A leucine at the tip of a helix, where the chain ran out into a loop, was the landmark of the site on this target, a NIF system FeS cluster assembly NifU N-terminal domain-containing protein from unclassified Candidatus Omnitrophota. The binder was a nanobody, numbered here sequentially along its chain. Nothing was measured in a laboratory: all structures and binding effects were computational predictions.

Target sequence: MSCSNIPTKVLLKIDKEDKFISFNFVKIACKCSVSPIDKITNFFKGQTLNEIFEISLSKAFDELKIETEEEQFMFKLELDALKAAIANYLGVTNESVDKERCQILSIYHDDDGTSISMIILPPKA

Starting nanobody: EVQLVESGGGVVQPGGSLRLSCVASRIIVSIRNMAWYRQTPGNQRDWLATILSTGRTYYADSVKGRFTVSRDNAKNTVYLQMNSLRPEDTALYYCRDNLGSYWGQGTLVTVSS

Co-folded model of the target and the binder:
Amino acid sequence: MSCSNIPTKVLLKIDKEDKFISFNFVKIACKCSVSPIDKITNFFKGQTLNEIFEISLSKAFDELKIETEEEQFMFKLELDALKAAIANYLGVTNESVDKERCQILSIYHDDDGTSISMIILPPKA
Amino acid sequence: EVQLVESGGGVVQPGGSLRLSCVASRIIVSIRNMAWYRQTPGNQRDWLATILSTGRTYYADSVKGRFTVSRDNAKNTVYLQMNSLRPEDTALYYCRDNLGSYWGQGTLVTVSS
């Protein structure tokens, strides 16, 4: 898949309590017919970073009604990217998250919270 | 050039305590996400604890309740308080500036009878 092979710029926003606000792709080198990024942002808004690590794909698919194989693939790809971004931000290393996919470009703090700009590499495999 | 210097390692008996220090130069620890890791021979560095620029802390399950990360902004220093030490805590301990991907040289902790 061409989208899965291209490094992507992303913006992660968290509030002053380190709760999730949004996760957006700043530049997408290709267009896919389905993209659940708005569903990801809406689903996780206000959750802690640890809660995002713990979500099961099957529960998320059911709650967000992500039913087609194409949409499930894109959701997993984008969720794995979000988890990699969070892991890099926190410095976490564990077997389920490949934080080396992610390179932080900048961290900016303001009155609303923290904005983290990153490059995310395609997943392995 | 950023420098991170870990100290405070040594030999302790099981159940003992140690406090590790990480003194930083050319970065300001209070505005960085700083983390502690450890490594045994032949293995990857394992994440232990993080202190965010906001002061919020996170811990790996293996050390939660036994280890505490903190900082002293006036001394530009990050600490790892290690309590209830076990033989499996024997490792080389590193601090890291997460944004810049800078590592110290490590301080050795040995827990043995």
């Amino acid at each position: 898949m061409s989208c899965s092979n291209i490094p992507t710029k992303v913006l992660l926003k968290i509030d002053k309590e380190d709760k999730f606000i949004s996760f957006n792709f700043v530049k997408i080198a290709c267009k896919c017919s389905v993209s659940p990024i708005d569903k990801i942002t809406n689903f996780f808004k206000g959750q802690t970073l640890n809660e995002i690590f713990e979500i099961s794909l099957s529960k998320a698919f059911d709650e967000l009604k992500i039913e087609t194989e194409e949409e499930q693939f894109m959701f997993k790809l984008e969720l794995d990217a979000l988890k990699a971004a969070i892991a890099n931000y926190l410095g976490v290393t564990n077997e389920s998250v490949d934080k080396e996919r992610c390179q932080i470009l900048s961290i900016y703090h303001d009155d609303d919270g923290t904005s983290i700009s990153m490059i995310i590499l395609p997943p392995k495999a | 050039e950023v420098q991170l210097v870990e100290s405070g390692g040594g030999v302790v008996q099981p159940g003992g305590s140690l406090r590790l220090s990480c003194v930083a130069s050319r970065i300001i620890v209070s505005i960085r996400n700083m983390a502690w890791y450890r490594q045994t021979p032949g293995n990857q560095r394992d994440w232990l604890a993080t202190i965010l620029s906001t002061g919020r802390t996170y811990y790996a399950d293996s050390v939660k309740g036994r280890f505490t990360v903190s900082r002293d902004n006036a001394k530009n220093t990050v600490y790892l308080q290690m309590n209830s030490l076990r033989p499996e805590d024997t490792a080389l301990y590193y601090c890291r500036d997460n944004l810049g991907s800078y590592w110290g040289q490590g301080t050795l902790v040995t827990v043995s009878s």

That leucine, target Leu90, met the nanobody's Thr50 and Tyr58 from CDR2 and Asn98 from CDR3. Next to it, target Tyr89 met Leu52 and Asn33 of CDR1, while framework residues Tyr37, Arg45 and Trp47 held the target loop from Gly91 to Thr93. Target Asp18, Ile104 and His109, all in strands, extended the site. Each trial was built on, and compared with, the best design up to that point, called the parent.

Trial 1 changed Gly100 to Asn, at a CDR3 position with no steady hold on the target. Predicted binding was improved, and the variant became the parent. Asn100 made no lasting contact either, so the interface did not explain the gain. Replacing a flexible glycine may have steadied the loop.

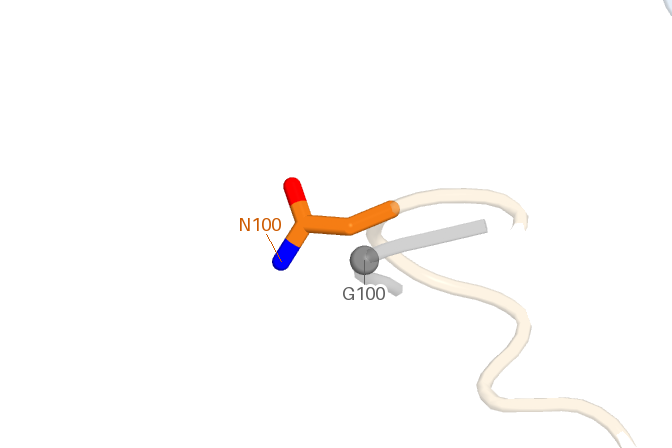
Gly100 to Asn, with no target residue near enough to draw; in the close-ups the old side chain is gray, the new one orange and target residues blue. Here and below, any dashes link polar atoms that lie close in one sampled model; only those that persist from model to model count as bonds in the text.

In trial 2, Asn98, which hydrogen-bonded to the backbone of target Leu90, became Val. Predicted binding was stronger, and Val98 was carried forward. The valine packed against target Leu90 and Gly91, and the binder's Tyr58 gained contact with target Asp18. A compact nonpolar group probably suited the helix tip better than an amide, which must shed water to form its bond.

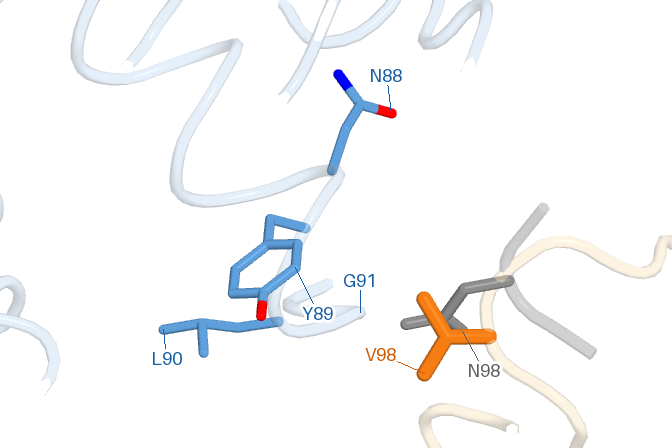
Asn98 to Val, with target Asn88, Tyr89, Leu90 and Gly91.

Leu52 rested on target Tyr89 and Leu90 when trial 3 changed it to Ile. The substitution was predicted to be harmful and was not kept. Ile52 touched Tyr89 and Asp18 but left Leu90. Nearby, binder Thr54 gained a hydrogen bond to Asp18, while Ser53, Arg56 and Tyr58 lost theirs to target His109, Lys16 and Asp18, respectively. Moving the side chain's branch point apparently rearranged CDR2 at a net cost in this parent.

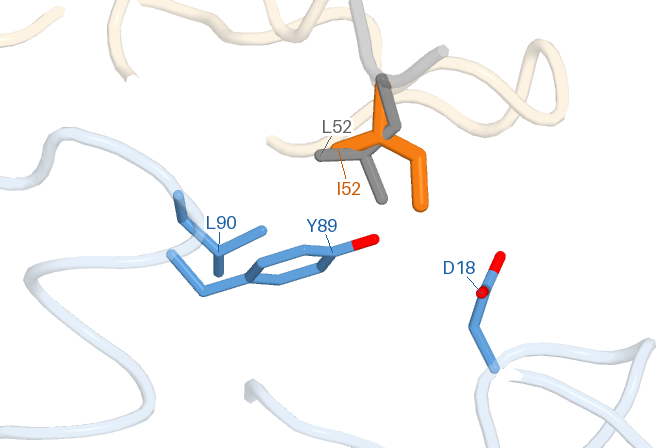
Leu52 to Ile, with target Asp18, Tyr89 and Leu90.

Trial 4 made the substitution Tyr58 to Asp, removing a ring that lay against target Leu90 and Asp18 and hydrogen-bonded to the latter. Predicted binding was greatly reduced, and the parent stood. Asp58 bonded to target Asn50 but kept none of the tyrosine's contacts. The likely costs were an uncovered leucine and a negative charge placed near the target's acidic Asp18.

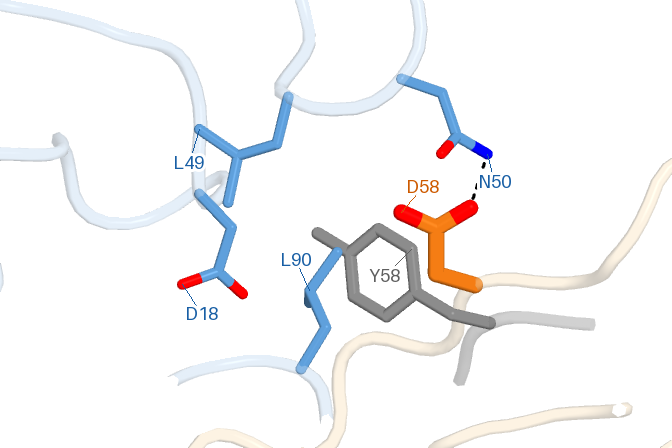
Tyr58 to Asp, with target Asp18, Leu49, Asn50 and Leu90.

Trial 5 combined Leu52 to Ile, Ser53 to Leu and Leu99 to Ile. On the target, Leu52 had touched Tyr89 and Leu90, Ser53 had hydrogen-bonded to His109, and Leu99 had leaned on Ile104. Predicted binding was improved, and all three substitutions entered the parent. Ile52 again met Asp18 and Tyr89, Leu53 packed against His109, and Ile99 reached Tyr89 and Ile107 as well as Ile104. Binder Thr54 gained a hydrogen bond to Asp18 as Tyr58 lost its own. Broader nonpolar contact may have helped, but no single substitution could take the credit, and Ile52 alone had been unfavorable.

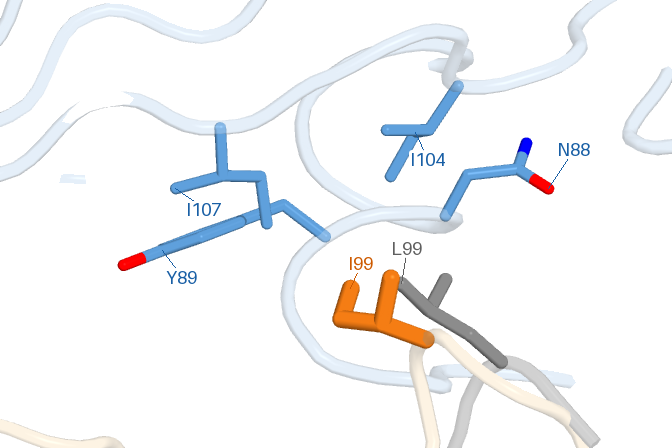
Leu99 to Ile, with target Asn88, Tyr89, Ile104 and Ile107.

Trial 6 changed Arg56 to Asn. In the new parent, this CDR2 arginine lay against target Asp18, formed a salt bridge with it and hydrogen-bonded to the backbone of Glu17. Predicted binding was essentially unchanged, so Arg56 stayed. The asparagine kept the Glu17 bond and made a hydrogen bond to Asp18, suggesting that a neutral donor could stand in for the charge.

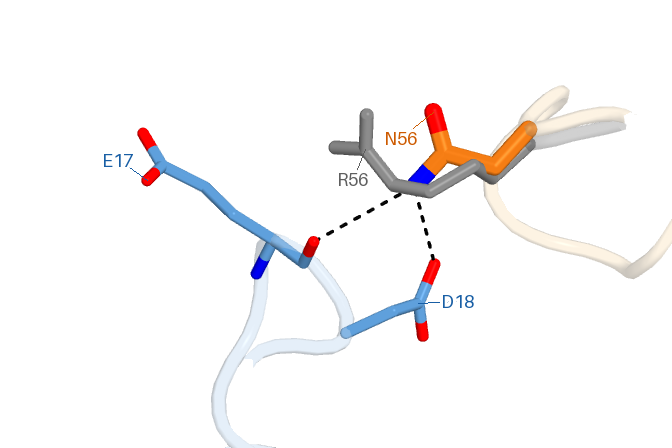
Arg56 to Asn, with target Glu17 and Asp18.

Thr50, which both packed on target Leu90 and hydrogen-bonded to its backbone, was changed to Arg in trial 7. Predicted binding was far weaker, and the variant was dropped. It could not be placed reliably on the target, so no new contacts could be read. A long, charged side chain probably did not fit where threonine had sat so close to the helix tip.

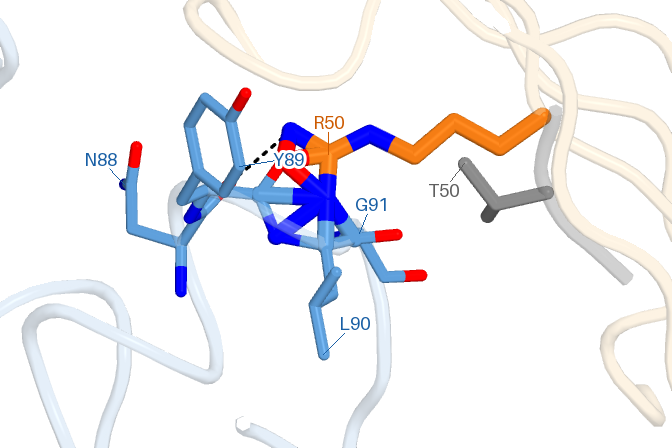
Thr50 to Arg, with target Asn88, Tyr89, Leu90 and Gly91.

Trial 8 brought together Ile52 to Leu, Leu53 to Ile and Tyr58 to His. The old residues touched target Asp18 and Tyr89, His109, and Leu49 and Leu90, respectively. The set was predicted to be harmful and was discarded. Leu52 added contact with Leu90 and Ile53 stayed on His109, but His58 held Leu90 without reaching Leu49. The smaller, more polar ring was a plausible cause, though it was not tested alone.

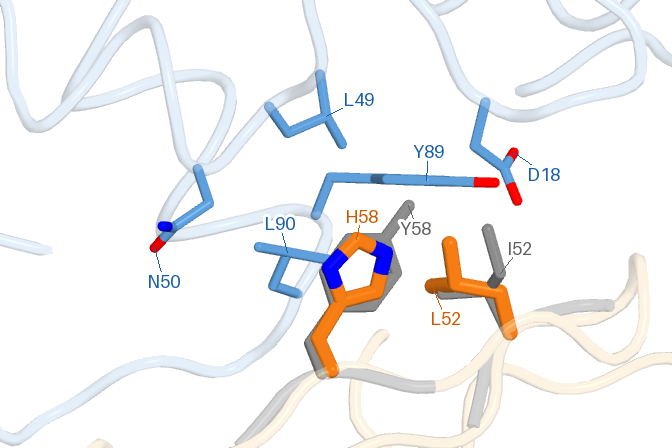
Ile52 to Leu and Tyr58 to His, with target Asp18, Leu49, Asn50, Tyr89 and Leu90.

In trial 9 the substitution was Arg56 to Lys, at the residue bonded to target Glu17 and Asp18. Predicted binding was reduced, leaving the parent in place. Lys56 kept the backbone bond to Glu17 and still lay against Asp18, but formed no salt bridge. Since neutral asparagine had been tolerated, a direct polar bond to Asp18 seemed to matter more than positive charge itself.

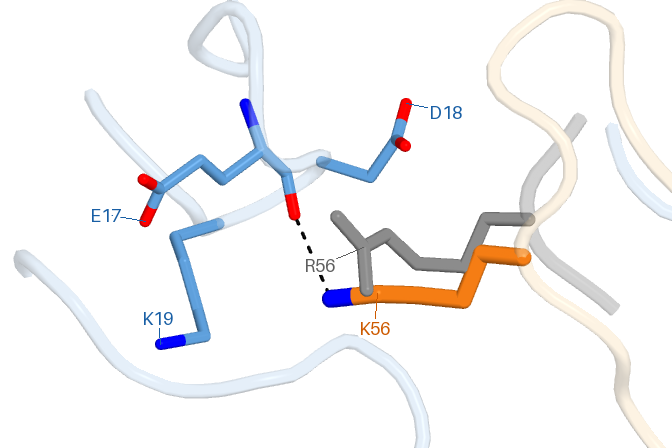
Arg56 to Lys, with target Glu17, Asp18 and Lys19.

Trial 10 changed only Leu53, the residue resting on target His109, to Ile. This was predicted to be harmless but offered no clear gain, and Leu53 was retained. Ile53 packed on the same histidine, which seemed to accept either shape. The loss in trial 8 therefore more likely came from binder position 52 or 58.

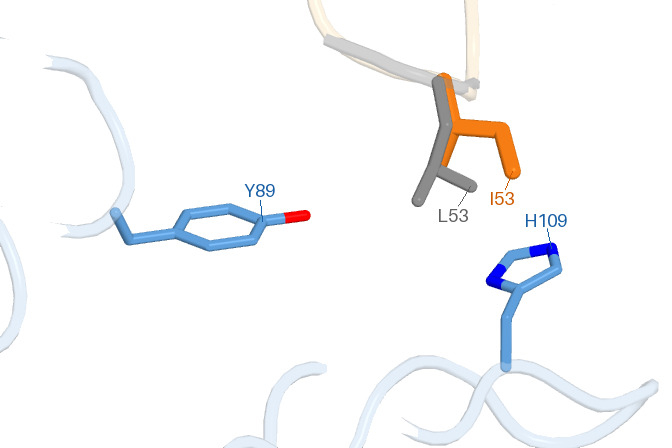
Leu53 to Ile, with target Tyr89 and His109.

Trial 11 joined Ile52 to Leu, Arg56 to Asn and Val98 to Asn. On the target, Ile52 had touched Asp18 and Tyr89, Arg56 had bonded to Glu17 and Asp18, and Val98 had covered Leu90 and Gly91. Predicted binding was weaker, and none of these was kept. Leu52 added Leu90 to its contacts, Asn56 bonded as in trial 6, and Asn98 traded packing for a hydrogen bond to the Leu90 backbone. Binder Ile99 also slipped off Tyr89. Losing the valine was a likely contributor, given trial 2, although Leu52 could have shared the blame.

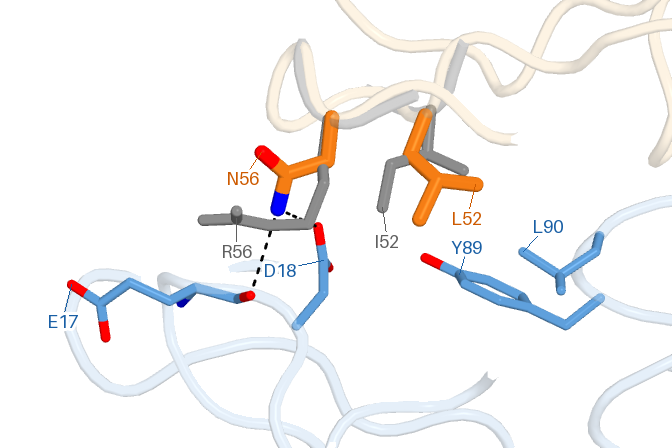
Ile52 to Leu and Arg56 to Asn, with target Glu17, Asp18, Tyr89 and Leu90.

Tyr58, lying across target Leu49 and Leu90, became Arg in trial 12. Predicted binding was sharply reduced, so the tyrosine remained. The model gave no trustworthy arrangement of the complex. With both aspartate and arginine faring badly, this leucine surface appeared to prefer a broad, uncharged ring to a charge of either sign.

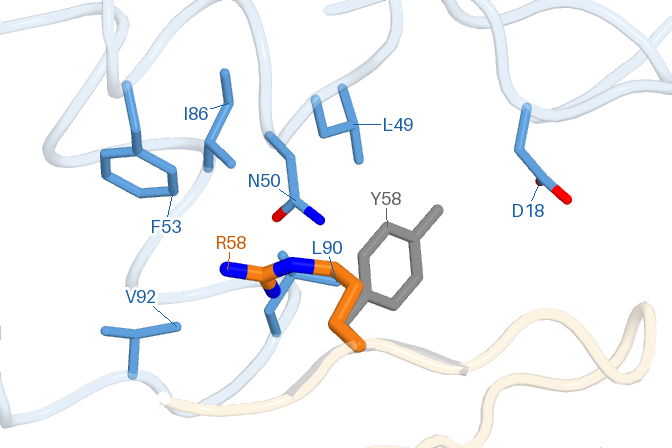
Tyr58 to Arg, overlaid on the parent's pose, with target residues including Asp18, Leu49, Asn50 and Leu90.

Trial 13 made Ile52 to Phe, Thr54 to Ser and Ile99 to Val. Ile52 had packed on target Asp18 and Tyr89, Thr54 had touched and hydrogen-bonded to Asp18, and Ile99 had met Tyr89, Ile104 and Ile107. The combination was predicted to be very harmful and was set aside. Its position on the target was too uncertain to show contacts. Phenylalanine may have crowded Tyr89, but the two shortened side chains could also have contributed.

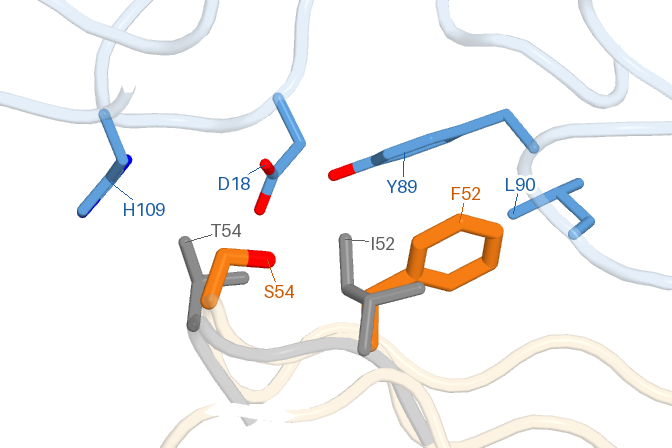
Ile52 to Phe and Thr54 to Ser, overlaid on the parent's pose, with target Asp18, Tyr89, Leu90 and His109.

Trial 14 comprised Thr50 to Phe, Val98 to Ile and Ile99 to Met. Thr50 and Val98 both pressed on target Leu90, and Ile99 on Tyr89, Ile104 and Ile107. Predicted binding was much weaker, and the parent was kept. No dependable binding mode emerged. Extra bulk around Leu90 was a reasonable suspect, especially as phenylalanine could not make threonine's side-chain hydrogen bond, but the substitutions were not separated.

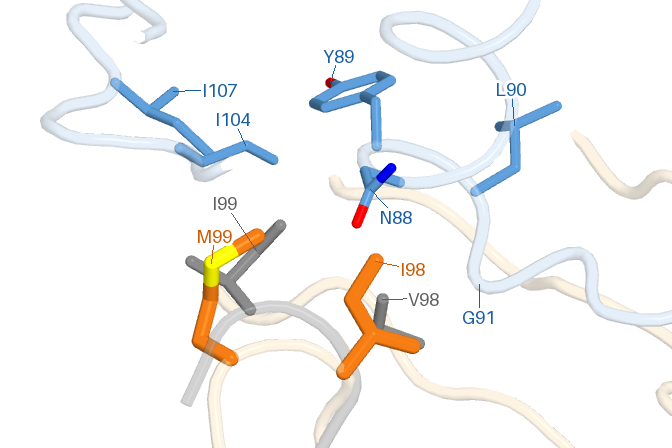
Val98 to Ile and Ile99 to Met, overlaid on the parent's pose, with target Asn88, Tyr89, Leu90, Gly91, Ile104 and Ile107.

In trial 15, Ile52 became His, Thr54 became Arg and Ile99 became Glu. The first two had contacted target Asp18, with Ile52 also on Tyr89, and the third had touched Tyr89, Ile104 and Ile107. Predicted binding was greatly reduced, and the variant went no further. His52 hydrogen-bonded to Asp18 and Tyr89, while Arg54 left Asp18 to bond with target Asp110, Gly113 and Thr114. Glu99 kept only Ile107, and binder Arg56 lost its salt bridge. The new hydrogen bonds apparently could not repay the disruption at Asp18 and the charge placed against a nonpolar surface.

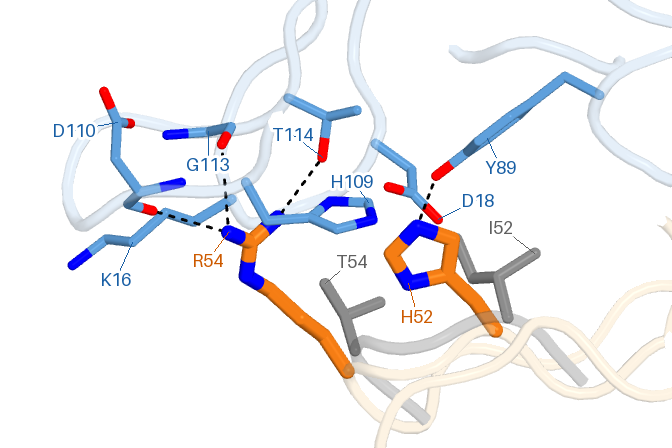
Ile52 to His and Thr54 to Arg, with target Lys16, Asp18, Tyr89, His109, Asp110, Gly113 and Thr114.

Trial 16 changed Ile99 to Leu, restoring the starting residue where isoleucine touched target Tyr89, Ile104 and Ile107. Predicted binding was about the same, and Ile99 stayed. Leu99 met both isoleucines but not Tyr89. That contact thus seemed dispensable, and the gain in trial 5 probably came from the CDR2 substitutions.

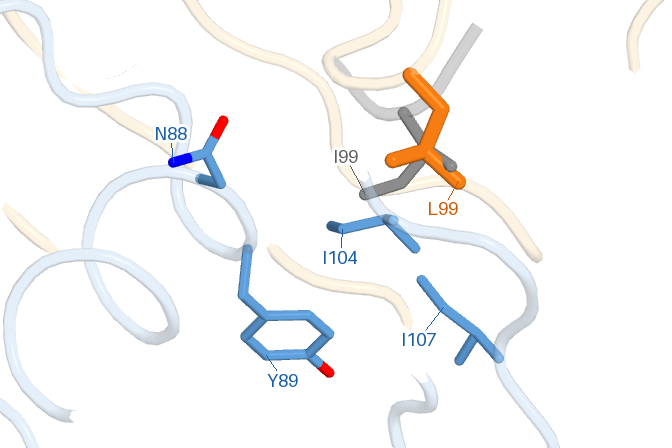
Ile99 to Leu, with target Asn88, Tyr89, Ile104 and Ile107.

Trial 17 put a polar side chain against the same three target residues with Ile99 to Gln. The substitution was predicted to be harmless, though it did not displace the parent. Gln99 touched only Ile107. The lost packing had no evident cost, so this position was probably a forgiving edge of the interface.

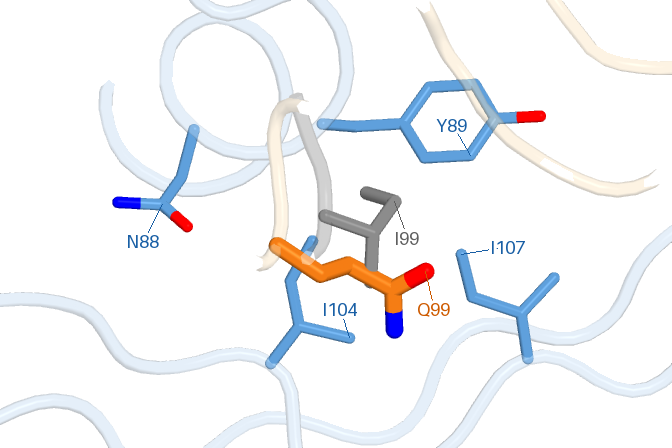
Ile99 to Gln, with target Asn88, Tyr89, Ile104 and Ile107.

Trial 18 combined Thr50 to Asn, Leu53 to Met and Ile99 to Thr. Thr50 had gripped target Leu90, Leu53 had rested on His109, and Ile99 had touched Tyr89, Ile104 and Ile107. Predicted binding was far weaker, and the set was rejected. The complex was too poorly defined to assign contacts. Because positions 53 and 99 had tolerated other changes, suspicion fell on Asn50 in the binder, though it was not isolated. If it was responsible, being small and polar was not enough to replace threonine.

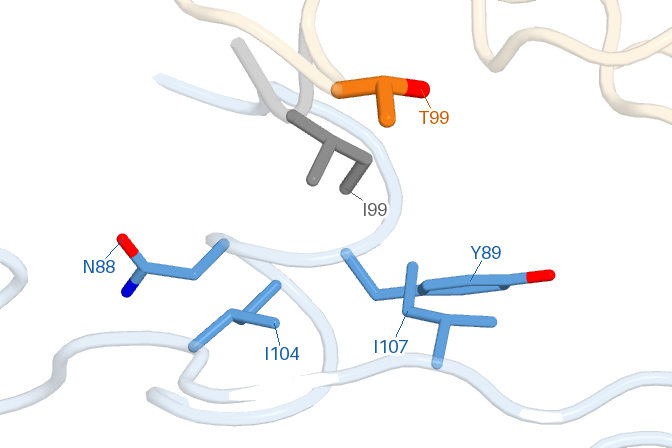
Ile99 to Thr, overlaid on the parent's pose, with target Asn88, Tyr89, Ile104 and Ile107.

The best design overall came from trial 5 and carried Leu52 to Ile, Ser53 to Leu, Asn98 to Val, Leu99 to Ile and Gly100 to Asn. Its predicted binding was far stronger than that of the starting nanobody, and its interface was modelled with confidence.

Final nanobody: EVQLVESGGGVVQPGGSLRLSCVASRIIVSIRNMAWYRQTPGNQRDWLATIILTGRTYYADSVKGRFTVSRDNAKNTVYLQMNSLRPEDTALYYCRDVINSYWGQGTLVTVSS

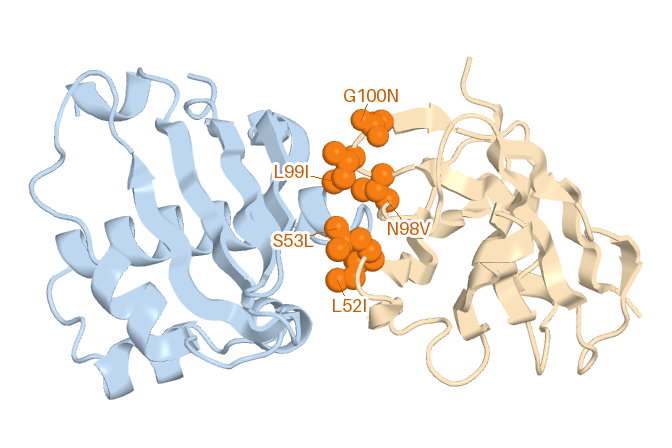
The whole final complex, with the target pale blue, the binder pale orange and side chains that differ from the start as orange spheres.

The predictions favored a close, largely nonpolar fit around target Leu90. Binder Thr50 supplied both packing and a backbone hydrogen bond, Val98 served better than asparagine, and Tyr58 spread an aromatic ring across Leu90 and Leu49. Binder Asn33 on Tyr89, and Tyr37, Arg45 and Trp47 on the adjoining target loop, completed this core, although they were never varied.

Toward the edges, the predictions favored direct polar bonds to target Asp18, from binder Thr54 and from Arg or Asn at position 56. They also favored Leu or Ile at binder position 53 against target His109, with Ile52 paying off only in that company. Position 99 accepted Ile, Leu or Gln, and Asn was preferred to Gly at 100 without touching the target. The changes to avoid were a charge at binder position 58, lysine at 56 and probably any replacement of Thr50, since every variant that lacked it had much weaker predicted binding.